Mutating a nanobody against Paenibacillus FliH

Target, the flagellar assembly protein FliH (possibly one domain of it): MTMKEQILQDAEAFANEQVDQAMRECATLREQADAEINAWWDGRRSEDEAHIALSRQTGFDEGYQQGIAQAEDALREEHSEMLSEARTILEQAYKLKQQIIQESEPFLIELSASIAEKIIGRQLSLNPEWVVELIQSVLSRRREKGIIALCVAPSQFAYIQDAREELLTSIDSQAELQIIPDSTVLDRGCVIRSSFGSIDARIDTQLKEIKSALQQMATQNEGSRS

Starting nanobody: QVQLVESGGALVQPGGSLRLSCAASGFFLKNLEERWYRQAPGKEREWVAGMLMRKDSASYEDSVKGRFTISRDDARNTVYLQMNSLKPEDTAVYYCNVFSFFSYWGQGTQVTVSS

Structure prediction before any mutation:
């Protein structure tokens, strides 16, 4: 074997060992690169999963808050409409109440006056001395010294004439009482006439005046008279 | 005692003016309703004007609105009817009337409107 053949074998063995070592180094580097790439992808997957979870939670929270706000606005609107309707109904009820009161007042006044007229008429028929007392009260309002005409219903004339002396106690001693049957007096009231004017004390006149005064008071609470 | 005395009635030309007075004695006009009526010859007595003293307000028959004014002087216990722009149709006896338990009337005052 020549020296040249030994040098070539040694060089070839060294070269093969260098190639084998390089191949092992490449395999190691490839394994490390694969491991780093897999770790990187695992990291990216974990980040994506966290981002998706956060986005879902954020979307849920926003949708929940928006849903609450929309529900609150809808309820507030419905309550406002209900309150407005309730106010309208209440206002209409007060107006109706006032209308019923106004419509009832003329009827109640008329009914009360009719009842009073019947009671007064009955009492004057049952207690004739009250007729004399009524006339005395009217005469005492007019204590003049002249001629006093006492106008009474023709049906009452005889009774009142019989009470003449009693009636004279209610007038001035210098006055002259004339008892006159008057067909315009239809009840147990009277009309007194003198130079100073007259006093109308007929029962229907008194009831008409009281009725008119009550109706006038009711109308004034509504506004002015024309 | 109780009395109403009208005064101020006169003869006046159409378009003239008159003031009627109704003086009360024996009671106060305060808190009562005072009224003026008139009666033309051959006609029924008709309401002319009234004063509602609680409201201090007046009302008038349609034919006299704007021409007649009712007023009251509490110090003199007197109610007035101021009549302006008088017409021949206003010729009548004018009466003062008050209701205080009974209906009181004065004797009346004659108003004549003629040319």
């Amino acid at each position: 074997m020549t020296m040249k053949e030994q040098i070539l074998q040694d060089a070839e063995a060294f070269a093969n060992e260098q190639v084998d070592q390089a191949m092992r180094e490449c395999a190691t580097l490839r394994e490390q690169a694969d491991a780093e790439i897999n770790a990187w992808w695992d990291g990216r997957r974990s980040e994506d999963e966290a981002h998706i979870a956060l986005s879902r939670q954020t979307g849920f929270d926003e949708g929940y808050q928006q849903g609450i706000a929309q529900a609150e606005d809808a309820l507030r609107e419905e309550h406002s409409e209900m309150l407005s309707e309730a106010r309208t109904i209440l206002e209409q009820a007060y107006k109706l109440k006032q209308q019923i009161i106004q419509e009832s007042e003329p009827f109640l006044i008329e009914l009360s006056a009719s009842i009073a007229e019947k009671i007064i008429g009955r009492q004057l028929s049952l207690n004739p001395e009250w007729v004399v007392e009524l006339i005395q009260s009217v005469l005492s309002r007019r204590r003049e010294k002249g001629i006093i005409a006492l106008c009474v219903a023709p049906s009452q004339f005889a009774y009142i004439q019989d009470a003449r002396e009693e009636l004279l106690t209610s007038i001035d001693s210098q006055a002259e009482l004339q008892i006159i049957p008057d067909s315009t007096v239809l009840d147990r009231g009277c009309v007194i006439r003198s130079s100073f004017g007259s006093i109308d004390a007929r029962i229907d006149t008194q009831l008409k005046e009281i009725k008119s005064a009550l109706q006038q008071m009711a109308t004034q609470n509504e506004g002015s008279r024309s | 005692q109780v009395q109403l005395v009208e005064s101020g009635g006169a003869l006046v030309q159409p378009g003239g003016s008159l003031r009627l007075s109704c003086a009360a004695s024996g009671f106060f006009l305060k808190n009562l309703e005072e009224r003026w009526y008139r009666q033309a010859p051959g006609k029924e007595r008709e309401w002319v004007a009234g004063m509602l003293m609680r409201k201090d307000s007046a009302s008038y028959e349609d034919s006299v609105k704007g021409r007649f004014t009712i007023s009251r002087d509490d110090a003199r216990n007197t109610v007035y009817l101021q009549m302006n722009s008088l017409k021949p149709e206003d010729t009548a006896v004018y009466y003062c009337n008050v209701f205080s338990f009974f209906s009181y009337w004065g004797q009346g005052t004659q108003v004549t409107v003629s040319s």

The site on FliH comprised a helical stretch from Leu134 to Arg141, another from Thr205 to Gln220, a short strand from Ser198 to Asp200, and adjoining loops. Numbering is sequential along each chain, with no antibody scheme, so residues up to 115 here are the nanobody's and all higher numbers are the target's. Every structure and every effect on binding was computed, and none was measured. Each step made one mutation in the incumbent, the best design up to then, and was compared with it.

The first step put tyrosine in place of Met53, in CDR2. Predicted binding was sharply reduced. The methionine had no consistent contact with FliH in the starting design, and the variant could not be docked with confidence, so the contacts offered no explanation. Perhaps a rigid ring did not fit where a flexible chain had.

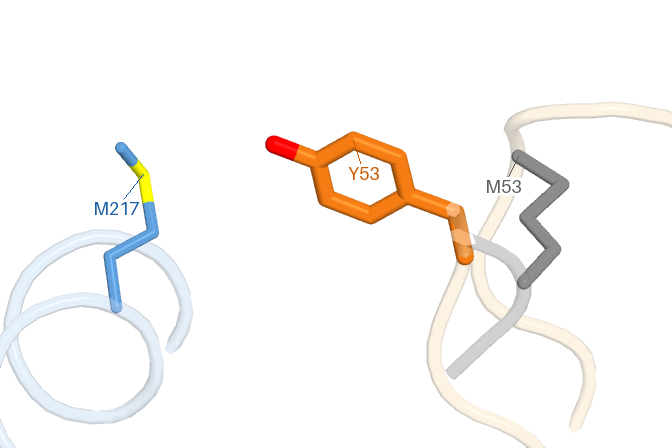
Tyrosine in place of Met53 near target Met217, overlaid on the earlier pose, with the old side chain gray, the new one orange and target residues blue. Here and below, any dashes link polar atoms that lie close in one sampled model; a bond that most other predictions lack is treated as absent in the text.

Next came arginine in place of Ser103, in CDR3, and the variant ranked far lower. The serine had rested against target Asp200 and formed a backbone-to-backbone hydrogen bond with it. Arginine might look like a natural partner for an aspartate, but no reliable complex emerged. Such a long side chain may have crowded the close approach that backbone pairing needs.

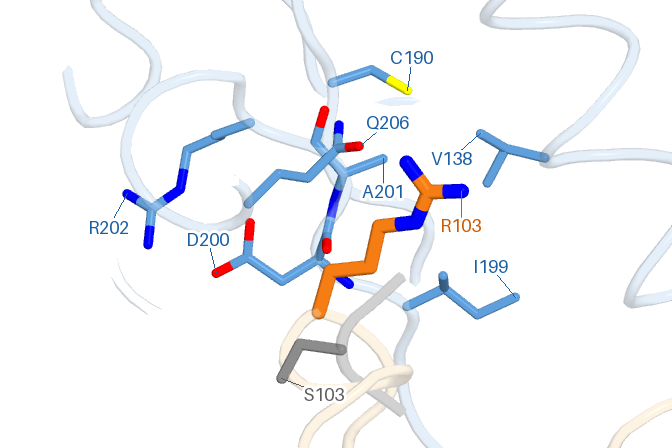
Arginine in place of Ser103, overlaid on the earlier pose, with target Asp200, Arg202 and Gln206.

With isoleucine in place of Arg35, assigned here to CDR1, computed binding went down steeply. The arginine had formed a salt bridge with target Glu209, whereas the variant's placement was uncertain. Isoleucine is short and uncharged, so it probably left that carboxylate without a partner.

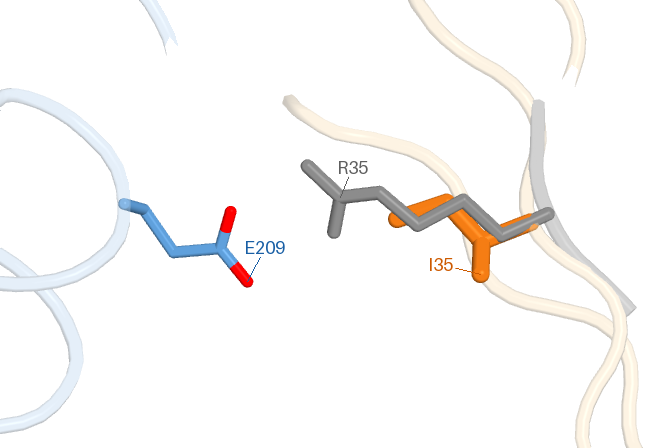
Isoleucine in place of Arg35, overlaid on the earlier pose, with target Glu209.

Asparagine in place of Leu52, in CDR2, was predicted to impair binding severely. The leucine had leaned on target Gln216, and no dependable arrangement was found for the variant. It was tempting to blame the loss of hydrophobic packing, but one substitution could not separate that from a problem introduced by asparagine itself.

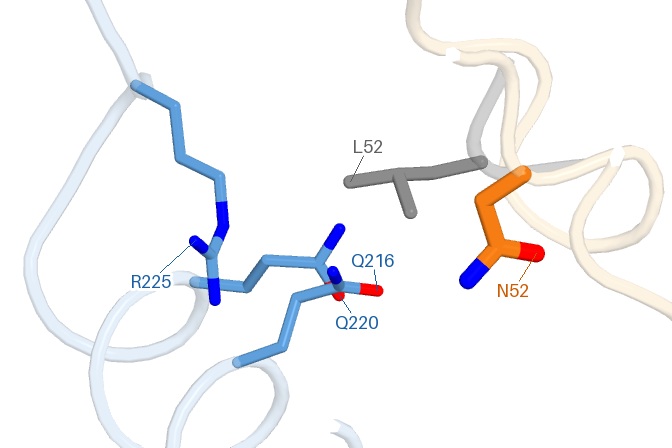
Asparagine in place of Leu52, overlaid on the earlier pose, with target Gln216 and Gln220.

Back in CDR3, isoleucine in place of Phe101 ranked much lower. The phenylalanine had only grazed target Arg141 and Gln206, yet the variant lacked a credible binding mode. Those light contacts hardly accounted for the result. A flat ring can lie against an arginine in a way that a branched aliphatic chain cannot, which may have contributed.

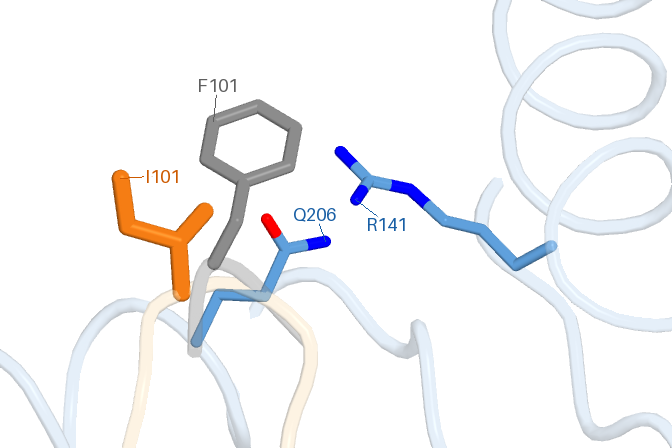
Isoleucine in place of Phe101, overlaid on the earlier pose, with target Arg141 and Gln206.

Phenylalanine in place of Arg54, in CDR2, was predicted to improve binding. The arginine had packed against target Met217. The ring kept that contact and also reached Gln220, while the nanobody's Lys55 lost its own contact with Gln220. Methionine packs well with aromatic rings, so this patch of helix probably suited a nonpolar face better than a charged group. The variant became the incumbent.

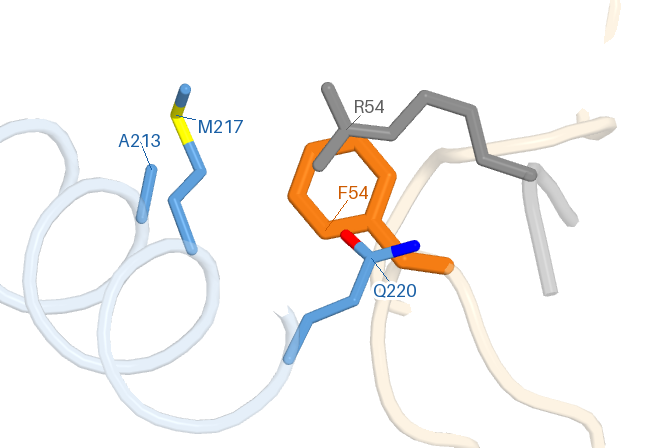
Phenylalanine in place of Arg54, with target Ala213, Met217 and Gln220.

On that background, glutamate in place of Phe101 ranked higher. In the incumbent, the phenylalanine lay against target Arg141, and the glutamate turned this contact into a salt bridge. Answering the arginine's positive charge was apparently worth more than covering it with a ring. Glu101 was carried forward along with Phe54.

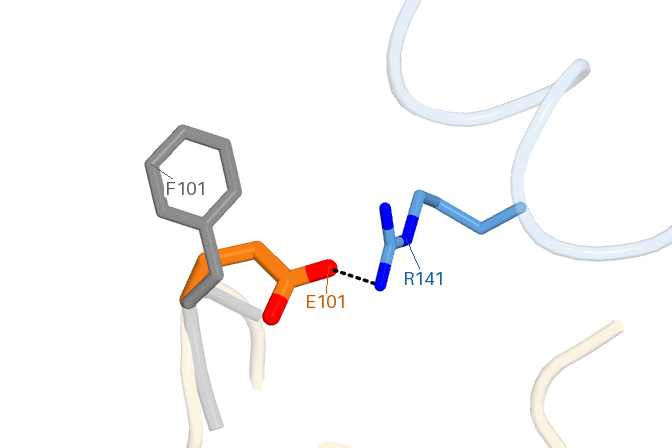
Glutamate in place of Phe101, with target Arg141.

The following step put methionine in place of Tyr104, in CDR3, and predicted binding was reduced. The tyrosine had packed against Ile199 on the target's strand, while methionine merely brushed Ile199 and Ser198. A thin, flexible chain seemed to cover this hydrophobic spot less well than a broad ring.

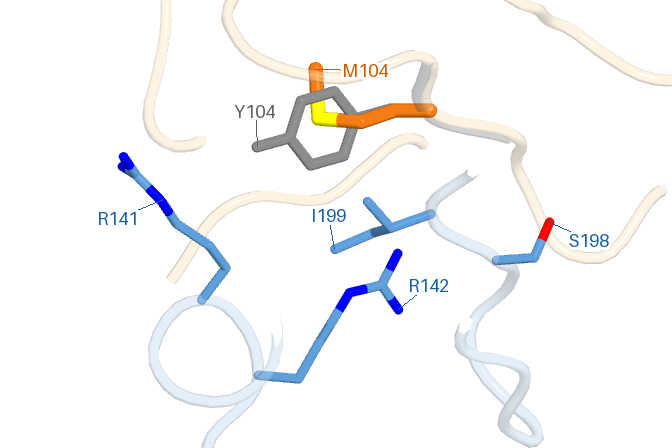
Methionine in place of Tyr104, with target Ser198 and Ile199.

Histidine in place of Tyr104 sent computed binding down a long way. No trustworthy complex was obtained to show what became of the Ile199 contact. Histidine keeps a ring, but a smaller and more polar one. Read alongside methionine, this suggested that the position needed both breadth and a largely nonpolar surface.

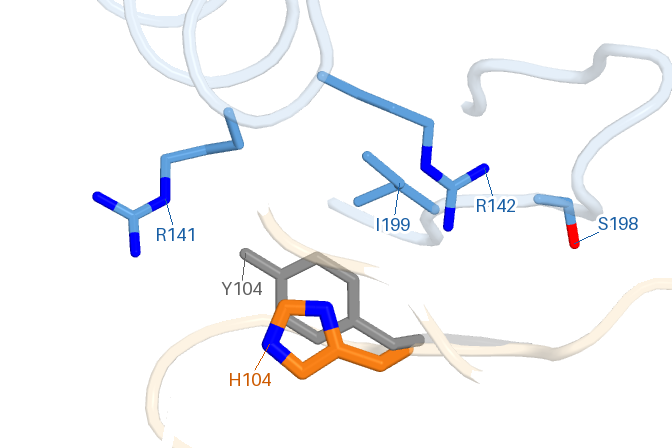
Histidine in place of Tyr104, overlaid on the earlier pose, with target Arg141, Ser198 and Ile199.

For asparagine in place of Phe102, also in CDR3, predicted binding was greatly reduced. The phenylalanine had nestled among target Leu134, Val138, Ile199 and Ala201, with Arg141 and Gln206 alongside, touching both helices and the strand. The variant had no well-defined position on FliH. A small polar amide was presumably a poor filling for this mostly hydrophobic pocket.

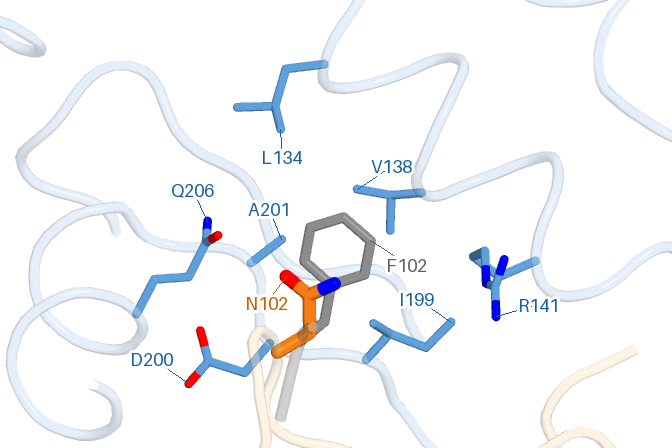
Asparagine in place of Phe102, overlaid on the earlier pose, with target Leu134, Val138, Ile199 and Ala201.

Glutamine in place of Glu101 ranked far below the incumbent. The glutamate had supplied the salt bridge to target Arg141, and with the amide the docking became uncertain. Glutamine has nearly the same shape and can still form hydrogen bonds, so the comparison pointed to the negative charge as glutamate's useful feature.

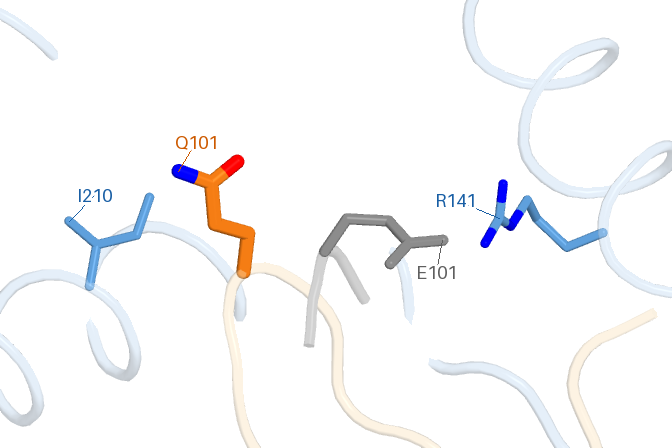
Glutamine in place of Glu101, overlaid on the earlier pose, with target Arg141 and Ile210.

With tryptophan in place of Phe99, in CDR3, predicted binding was essentially unchanged. The phenylalanine had packed along the target helix at Gln206, Glu209 and Ile210. Tryptophan kept the latter two and gave up Gln206. There was evidently room for a larger ring but no clear benefit from it, and Phe99 stayed.

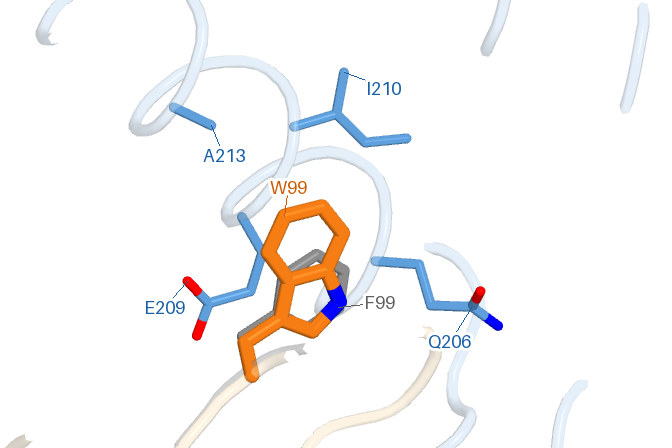
Tryptophan in place of Phe99, with target Gln206, Glu209 and Ile210.

Leucine in place of Glu101 was predicted to impair binding heavily. It removed the carboxylate that paired with target Arg141, and the variant could not be placed reliably. Leucine, like isoleucine and glutamine, offered the arginine neither an opposite charge nor an aromatic face, a reading that fitted every residue tried here.

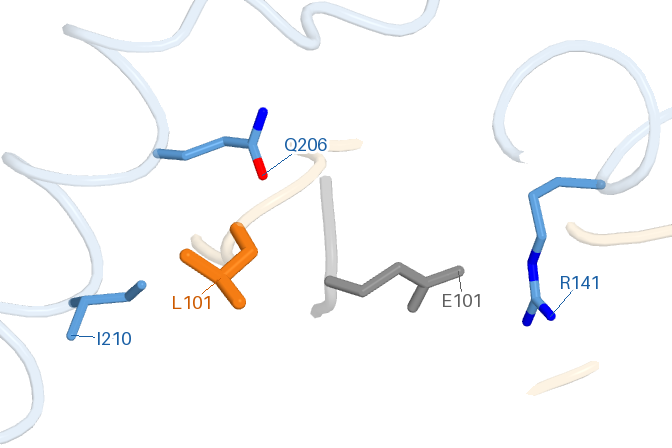
Leucine in place of Glu101, overlaid on the earlier pose, with target Arg141, Gln206 and Ile210.

Glycine in place of Leu52 ranked about level with the incumbent, which was retained. By this stage the leucine made only glancing contact with target Gln216, and glycine did the same. Since the side chain could go altogether, lost packing looked a weak explanation for the asparagine result. Asparagine may have brought an unfavorable interaction of its own, though it had been tested before Phe54 and Glu101 were present.

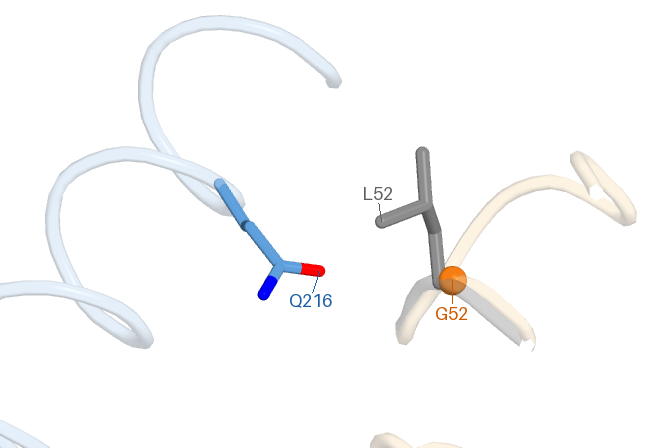
Glycine in place of Leu52, with target Gln216.

When glycine was put in place of Ser103, computed binding dropped sharply. Serine's packing and backbone hydrogen bond with target Asp200 gave way to an unresolved binding mode. Glycine can make the same backbone bond in principle, but it may have loosened the loop while removing the side-chain contact. Together with arginine, it suggested a need for a side chain that was present but small.

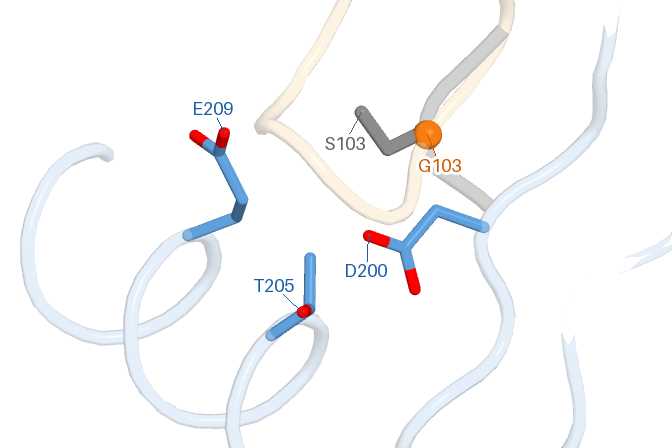
Glycine in place of Ser103, overlaid on the earlier pose, with target Asp200, Thr205 and Glu209.

Proline in place of Phe102 ranked far lower. The ring that had occupied the pocket around target Leu134, Val138 and Ile199 was gone, and no convincing complex was predicted. Although nonpolar, proline was probably too short to fill the space, as asparagine was. It may also have distorted the backbone beside Ser103.

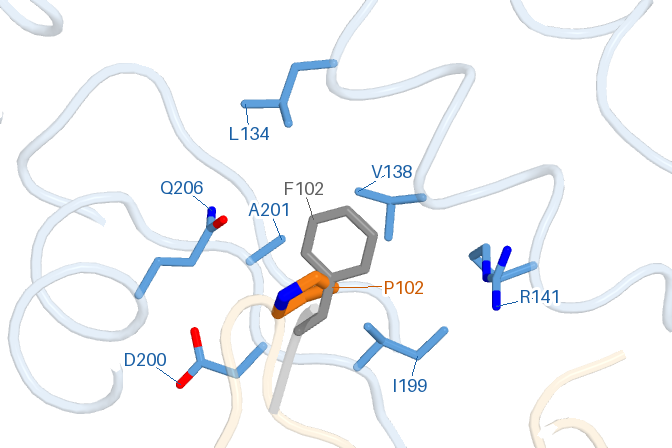
Proline in place of Phe102, overlaid on the earlier pose, with target Leu134, Val138, Ile199 and Ala201.

With leucine in place of Phe99, predicted binding was much reduced. Leucine still packed against target Glu209 and Ile210 but lost Gln206. So had tryptophan, so that loss alone could not explain the result. This time other contacts shifted too. The nanobody's Glu33 lost its hydrogen bond to Gln216, and Met53 lost both its packing on Ala213 and its backbone hydrogen bond to Gln216. Meanwhile Leu52 gained contact with Gln220, and Lys55 a hydrogen bond to Asn221. An aromatic ring at 99 may have helped keep CDR1 and CDR2 seated along the helix.

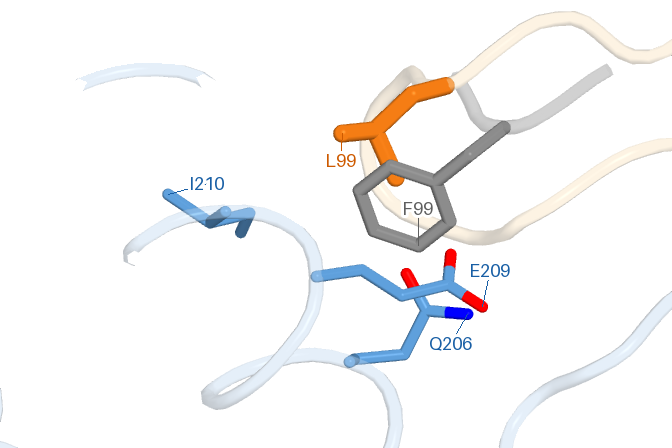
Leucine in place of Phe99, with target Gln206, Glu209 and Ile210.

The best design overall carried phenylalanine in place of Arg54 and glutamate in place of Phe101. It ranked far higher than the starting nanobody, and its interface was predicted with confidence.

Final sequence: QVQLVESGGALVQPGGSLRLSCAASGFFLKNLEERWYRQAPGKEREWVAGMLMFKDSASYEDSVKGRFTISRDDARNTVYLQMNSLKPEDTAVYYCNVFSEFSYWGQGTQVTVSS

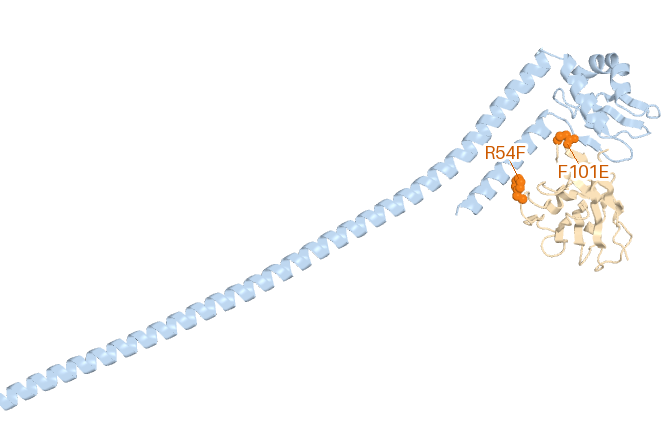
The whole final complex, with the target pale blue, the nanobody pale orange and the side chains that differ from the start as orange spheres.

For this face of FliH, the predictions favored an interface centered on CDR3. That meant a large hydrophobic ring at 102 for the pocket around Leu134, Val138, Ile199 and Ala201, a small serine at 103 pairing with Asp200, and tyrosine at 104 over Ile199. Along the helix from Thr205 to Gln220, they favored phenylalanine or tryptophan at 99, methionine over tyrosine at 53, and phenylalanine at 54 against Met217 and Gln220. Two target charges were best met by their opposites, Arg141 by Glu101 and Glu209 by Arg35. The framework also took part, with backbone hydrogen bonds from Val2 to Arg141 and from Trp105 to Ser198, though neither position was varied.

The changes to avoid, by the same predictions, were neutralizing either salt bridge, trading the rings at 99, 102 and 104 for smaller or more polar side chains, and putting glycine or arginine at 103. Light contact was no guarantee of freedom either: position 52 accepted glycine in one background but not asparagine in another.